# Nanobody changes against a gamma-glutamylcyclotransferase family protein

The nanobody covered a surface of helices and loops on its target, a gamma-glutamylcyclotransferase family protein from unclassified Spirochaetota. This surface included the target's Q71 to D76 stretch, the hydrophobic side chains of Y17, V18, I40 and F115, and a loop bearing D79, N82 and L84.

Target sequence: MLLFVYGSLMKHAPNHYVIAQQAKFVAQGTIRAVLYDLGIGFPGAIEDKNAEGVYGEVYELPDSELEGLDQFEGCDPVDKANSLYYRKITEVTTFKKETLKAWVYFLVPSRLKTFTSEKITGGRWQ

Starting nanobody: QVQLVESGGGSVQAGGSLRLSCAASGSTSSIKAVGWFRQAPGKEREGVAALLTAYGITYYANSVKGRFTVSLDNAKNTVYLQMNSLKPEDTALYYCAASDNGYGLGIHPKVYSYWGQGTQVTVSA

Predicted complex (target, then binder):
């Protein structure tokens, strides 16, 4: 499977070690979303097809890693009320202007008001 | 440093309830998330529930959702796990865990840096 990461799992981010052993780098690119700083040390992206984009990295991982990623992200794929993030296969535009389809963990939109959040201009986490 | 001490384990019949406690001490203001884990004999440690301390946001494993509730008493620096409708499959050593680093909500053991020694829960048929 392909995974797009835009926050703490990125290569130079503190939690990259969670995927590092199994992950193979594929591309850098963007998704159509608005990025927020949640004020707690990690970001959340809200889907928005009209937004300028969120920067991230695409990795290839074994399909067997998906359950562990759900547990890491606090994602219940059938119950958003039991979730911080939901996941969706999303179109990624690479820096070479090619398209890929990858899993993306988006912030459940109702969670945004729970945080003292700020929009990140430029769509890039640290 | 953070120390975590679990209590409230014991034996109960199926359908019963227990409340586990996790008392935190040391540098507790640095804690951003807490979690409950369990390990049955011969099995890997698995995540049960997590709580993001500043916001009260929770996440539960599917096997316990609707039966278990995690909560926090900030005044006592104590995290609770209320376990209702207990099943023999819930028999395990239960661990409290805490995270002070930059990524917070989940039931994956890699999230957590501090661990208690565990309290035994035994559920008889």
């Amino acid at each position: 499977m392909l995974l797009f990461v835009y926050g703490s799992l990125m290569k130079h981010a503190p939690n990259h070690y969670v995927i590092a052993q199994q992950a193979k780098f594929v591309a850098q690119g963007t998704i159509r979303a608005v990025l927020y700083d949640l004020g707690i040390g990690f970001p959340g992206a809200i889907e928005d097809k009209n937004a300028e984009g969120v920067y991230g990295e695409v990795y290839e991982l074994p399909d067997s890693e998906l359950e562990g990623l759900d547990q890491f992200e606090g994602c219940d794929p059938v119950d958003k009320a039991n979730s911080l993030y939901y996941r969706k296969i999303t179109e990624v535009t690479t820096f070479k202007k090619e398209t890929l389809k990858a899993w993306v963990y988006f912030l459940v939109p109702s969670r945004l008001k729970t945080f003292t959040s700020e929009k990140i201009t430029g769509g890039r986490w640290q | 440093q953070v120390q975590l001490v679990e209590s409230g384990g014991g034996s109960v019949q199926a359908g019963g309830s227990l409340r586990l406690s996790c008392a935190a001490s040391g540098s507790t203001s640095s804690i951003k998330a807490v979690g409950w884990f369990r390990q049955a004999p011969g099995k890997e440690r698995e995540g049960v529930a997590a709580l993001l301390t500043a916001y009260g946001i929770t996440y539960y494993a599917n096997s316990v959702k609707g039966r278990f509730t995690v909560s926090l008493d900030n005044a006592k620096n104590t995290v609770y796990l209320q376990m209702n409708s207990l099943k023999p499959e819930d028999t395990a050593l239960y661990y409290c865990a805490a995270s002070d680093n930059g990524y917070g909500l989940g039931i994956h053991p890699k999230v957590y840096s501090y661990w208690g020694q565990g309290t035994q829960v035994t559920v008889s048929a």

All structures and outcomes here were predicted by a model, and none was tested experimentally. Each trial made one change to the baseline, the best design up to that point. Residues are numbered sequentially along each chain, not by an antibody scheme.

## 1. L105K

Binder L105, in CDR3, rested against target L84 and was changed to lysine. The modelled interface improved, and L105K entered the baseline.

The lysine kept the L84 contact, reached target F42, F72 and Y85, and formed a salt bridge with E73. It probably suited this site because its long carbon chain could lie among the rings while its charged tip met the acid.

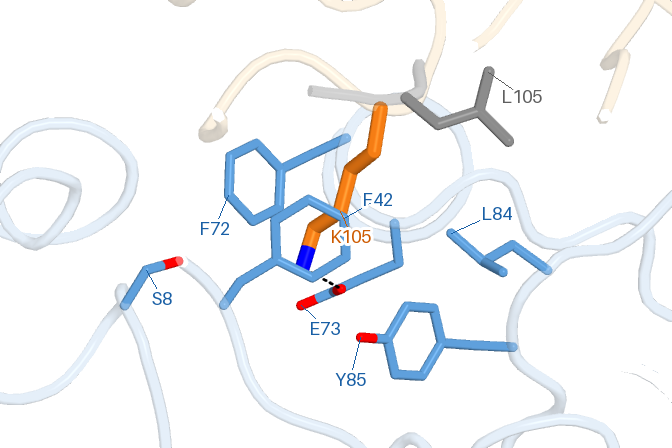
L105K, with the old side chain in gray, the new one in orange, and target residues including F42, F72, E73, L84 and Y85 in blue. Dashes in these pictures mark polar contacts in a single prediction; some don't hold up in repeat predictions, and the text doesn't count them.

## 2. K105A

Binder K105, which touched target E73 and the surrounding hydrophobic residues, was changed to alanine. This was expected to hurt greatly, so lysine stayed.

Alanine only grazed target F72. The loss of both the salt bridge and the packing supported the idea that this site needed a long side chain, though it did not separate charge from shape.

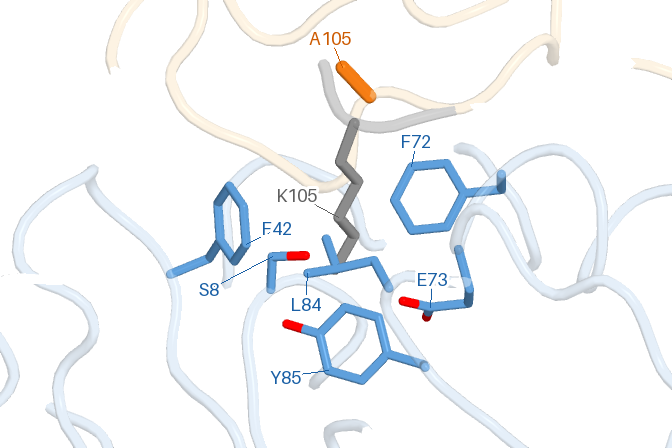
K105A, with target F42, F72, E73, L84 and Y85.

## 3. I107V

Valine replaced binder I107, which lay against target Q71 and shared a backbone-to-backbone hydrogen bond with it. The change was expected to help and was carried forward.

Valine kept both interactions, so its own contacts did not explain the gain. Elsewhere, binder Y103 gained a hydrogen bond to the target's G41 backbone and contact with F42, while binder Y59 lost its hydrogen bond to target C75. The smaller residue may have let CDR3 settle differently.

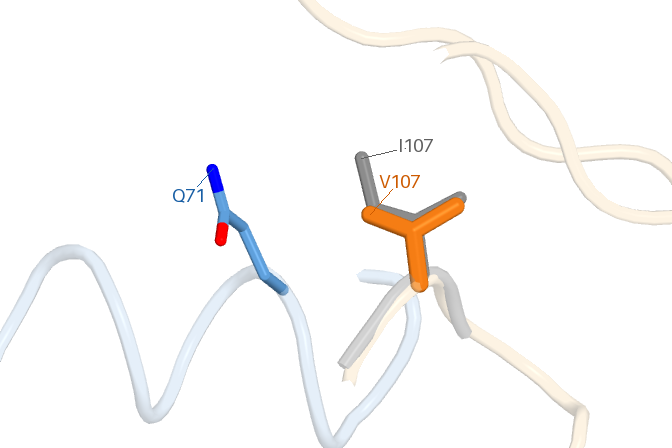
I107V, with target Q71.

## 4. V111M

Binder V111, a CDR3 residue touching target F72, became methionine. The modelled interface deteriorated, and valine was retained.

Methionine reached target Y17 as well as F72, but binder H108 lost contact with target V18, and binder Y59 with target Q71. The longer side chain may have gained its reach by displacing other parts of the binder.

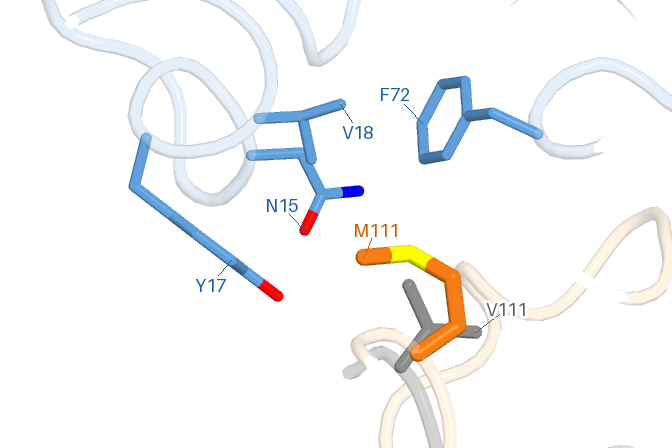
V111M, with target N15, Y17, V18 and F72.

## 5. G106W

Tryptophan was placed at binder G106, which had only brushed target Q71, F72 and G74. The modelled interface deteriorated sharply, and the change was dropped.

The binder could no longer be placed reliably on the target. There may have been no room for a large ring, or the loop may have needed glycine's backbone flexibility.

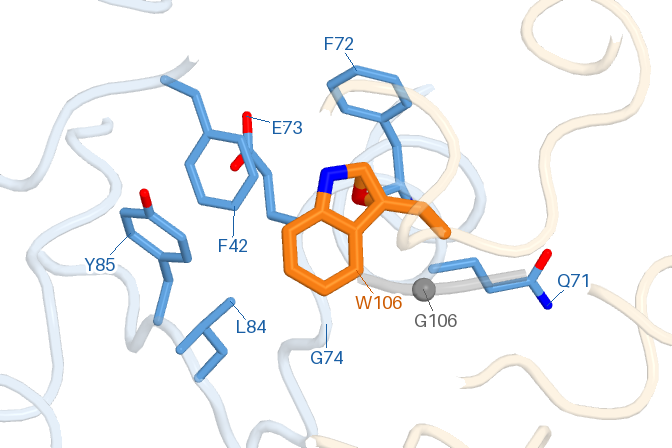
G106W, with target residues including Q71, F72, E73 and G74.

## 6. T58S

Binder T58, in CDR2, made marginal contact with target N82 and was changed to serine. The modelled interface was essentially unchanged, and the baseline kept threonine.

Serine touched N82 just as lightly, and binder Y59 lost contact with target Q71 at no evident cost. Threonine's methyl group seemed to contribute little.

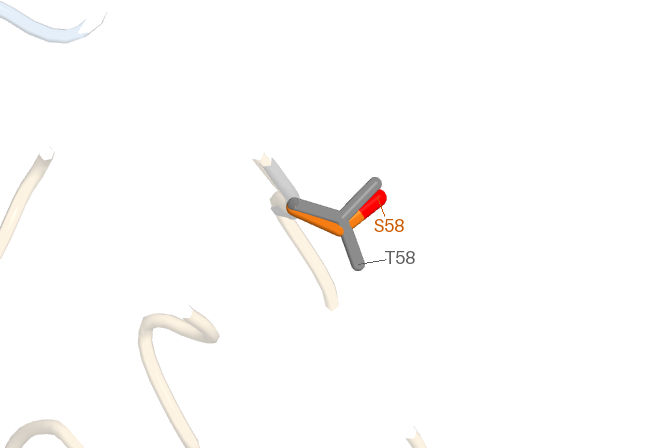
T58S, with no target residue near enough to be drawn.

## 7. Y59Q

Binder Y59, in CDR2, lay across target Q71, G74, C75 and N82. Changing it to glutamine was expected to hurt badly, and tyrosine remained.

Glutamine held on to G74 and N82 but not Q71 or C75, and the contacts of binder I57 and H108 also shifted. A broad ring probably covered this stretch better than a narrow, flexible side chain could.

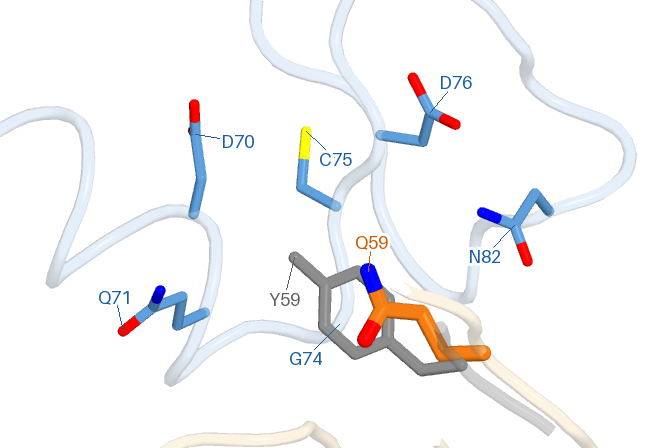
Y59Q, with target residues including Q71, G74, C75 and N82.

## 8. H108I

Isoleucine replaced binder H108, which sat against target V18 and F72. A large deterioration of the modelled interface followed, leaving the baseline as it was.

No dependable arrangement of the complex emerged. Hydrophobicity alone was apparently not enough for this patch, perhaps because a branched side chain fitted poorly where a flat ring had been.

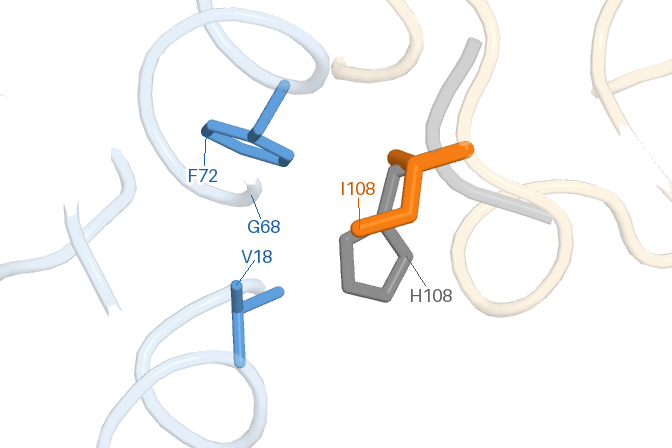
H108I, with target V18, G68 and F72.

## 9. V107Q

Binder V107, which touched target Q71 and hydrogen-bonded to its backbone, became glutamine. The change was expected to hurt severely and was not kept.

The binder's position was too uncertain for contacts to be read. Isoleucine and valine are both nonpolar and branch near the backbone, and either feature may have helped position the loop for that hydrogen bond.

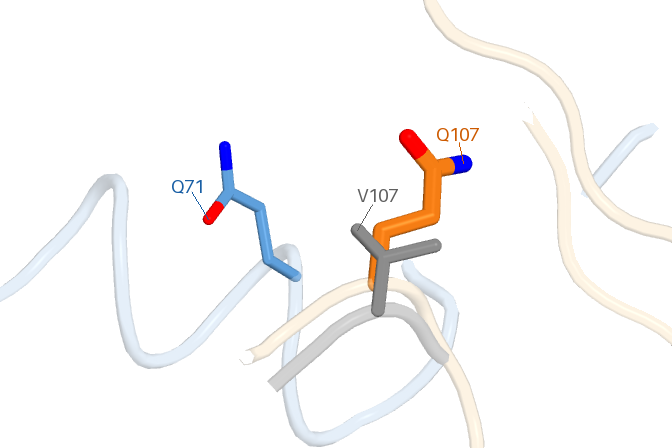
V107Q, with target Q71.

## 10. H108F

Binder H108, still against target V18 and F72, was changed to phenylalanine. The modelled interface improved, and H108F joined L105K and I107V in the baseline.

Phenylalanine touched the same residues, while binder Y59 lost contact with target Q71. Keeping a flat ring while removing histidine's polar nitrogens likely made a better match to this hydrophobic patch.

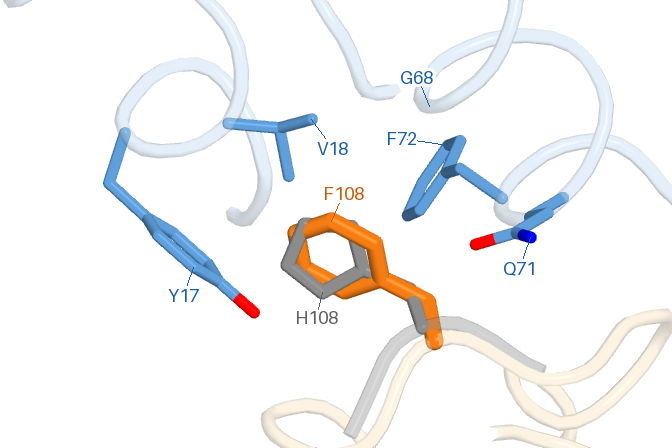
H108F, with target Y17, V18, G68, Q71 and F72.

## 11. G102A

Alanine replaced binder G102, a CDR3 residue in light contact with target I40 and F42. The modelled interface deteriorated greatly, so glycine stayed.

Alanine made fuller contact with both residues, but binder K105 lost target F72 and binder I57 lost target R111. Even a methyl group here may have shifted the binder away from more useful contacts.

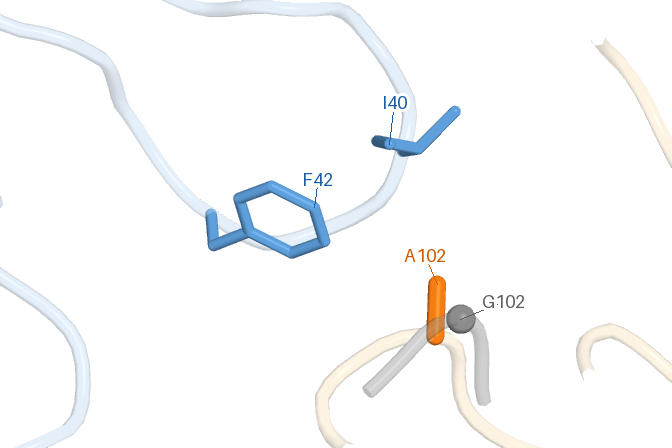
G102A, with target I40 and F42.

## 12. Y59E

Binder Y59, now touching target G74, C75 and D76, was changed to glutamate. This was expected to hurt greatly and was set aside.

The model gave no trustworthy placement of the binder. As with glutamine, losing the ring was a likely cause, and a negative charge near target D76 may have added repulsion.

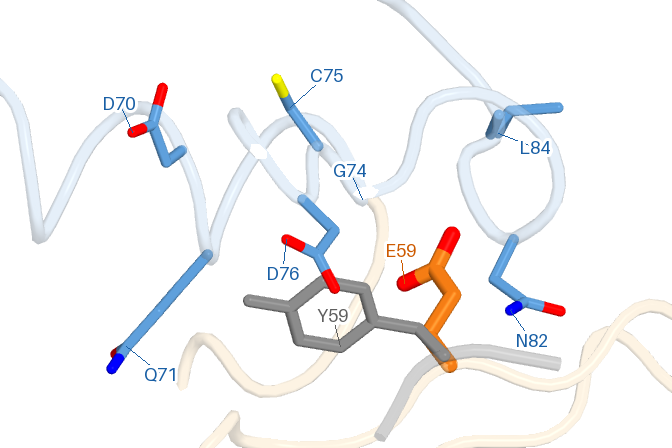
Y59E, with target residues including D70, G74, C75 and D76.

## 13. G102S

Binder G102, which skimmed target I40 and F42, became serine. The modelled interface deteriorated, though less than with alanine, and glycine was again retained.

Serine touched target I40 and hydrogen-bonded to its backbone, but binder K105 and I57 lost the same contacts as with alanine. The hydrogen bond may have partly offset the cost of adding a side chain.

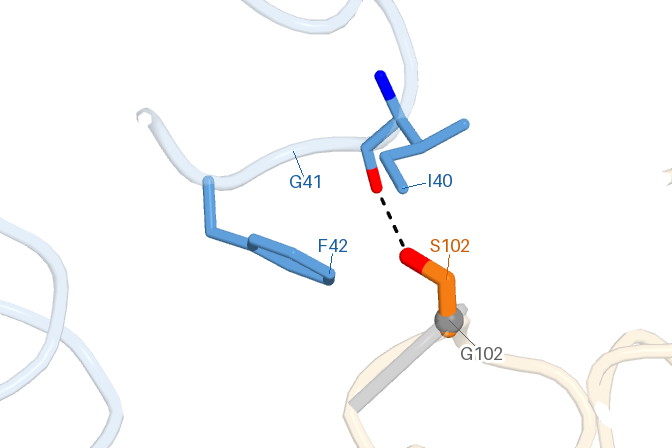
G102S, with target I40, G41 and F42.

## 14. V111P

Proline replaced binder V111, which rested on target F72. The change was expected to hurt severely, and the baseline stood.

The complex could not be modelled with confidence. Proline restricts the backbone and removes its amide hydrogen, so it may have distorted this end of CDR3.

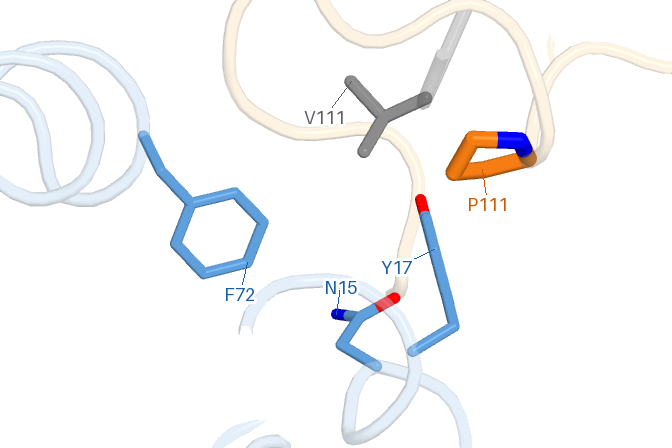
V111P, with target N15, Y17 and F72.

## 15. F108L

Binder F108, in contact with target V18 and F72, was changed to leucine. The modelled interface deteriorated sharply, and phenylalanine was kept.

Leucine touched target Q71 and F72 but no longer reached V18. Together with the isoleucine result, this suggested that spanning V18 and F72 called for an aromatic ring.

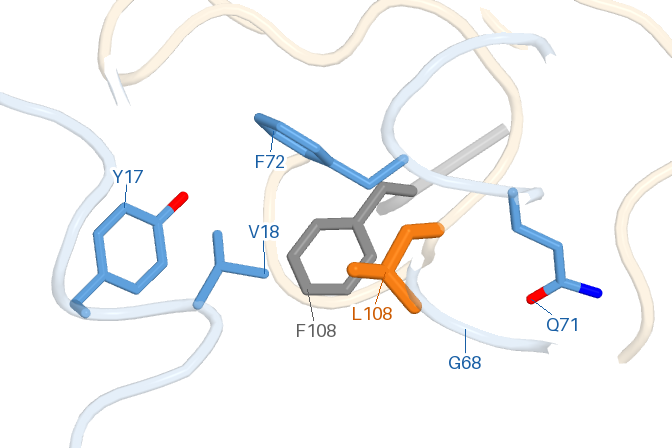
F108L, with target Y17, V18, G68, Q71 and F72.

## The resulting design

The best design came from trial 10 and carried L105K, I107V and H108F, all in CDR3. Its modelled interface was greatly improved over the start and was predicted with confidence.

Final nanobody: QVQLVESGGGSVQAGGSLRLSCAASGSTSSIKAVGWFRQAPGKEREGVAALLTAYGITYYANSVKGRFTVSLDNAKNTVYLQMNSLKPEDTALYYCAASDNGYGKGVFPKVYSYWGQGTQVTVSA

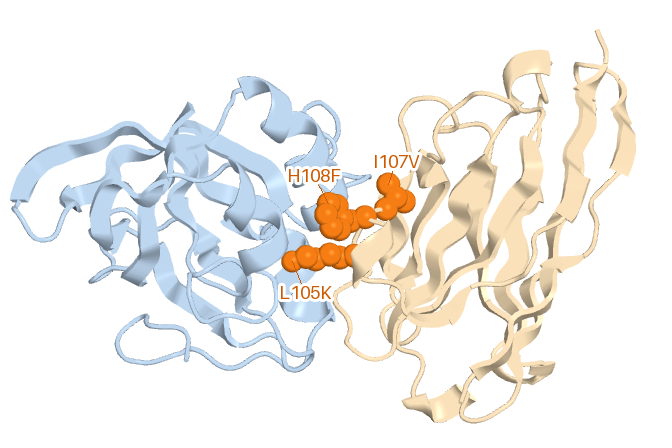
The whole final complex, with the target in pale blue, the binder in pale orange and the side chains that differ from the start as orange spheres.

## What this target wants from a binder

The predictions favored a CDR3 gathered around target F72. Binder position 105 did best with a long, positive lysine, which paired with target E73 amid F42, F72, L84 and Y85. Binder position 108 favored an aromatic ring against target V18 and F72, with phenylalanine ahead of histidine. Compact valines were preferred at binder 107, whose backbone bonded to target Q71, and at binder 111, beside target F72.

Outside CDR3, the predictions favored the ring of binder Y59 over target G74 to D76. Binder Y55 and I57 covered target T114 and F115, the backbone of binder Y60 bonded to target N82, and binder K65 formed salt bridges with target D76 and D79. Those four binder positions were never varied, so their preferences remained unknown.

The predictions argued against alanine at binder 105, branched aliphatic residues at 108, glutamine or glutamate at 59, glutamine at 107, and methionine or proline at 111. They also favored keeping glycine at binder 102, where even small side chains hurt, and avoiding tryptophan's bulk at 106. At 102 and 111, added local contact came with losses elsewhere and a poorer modelled interface.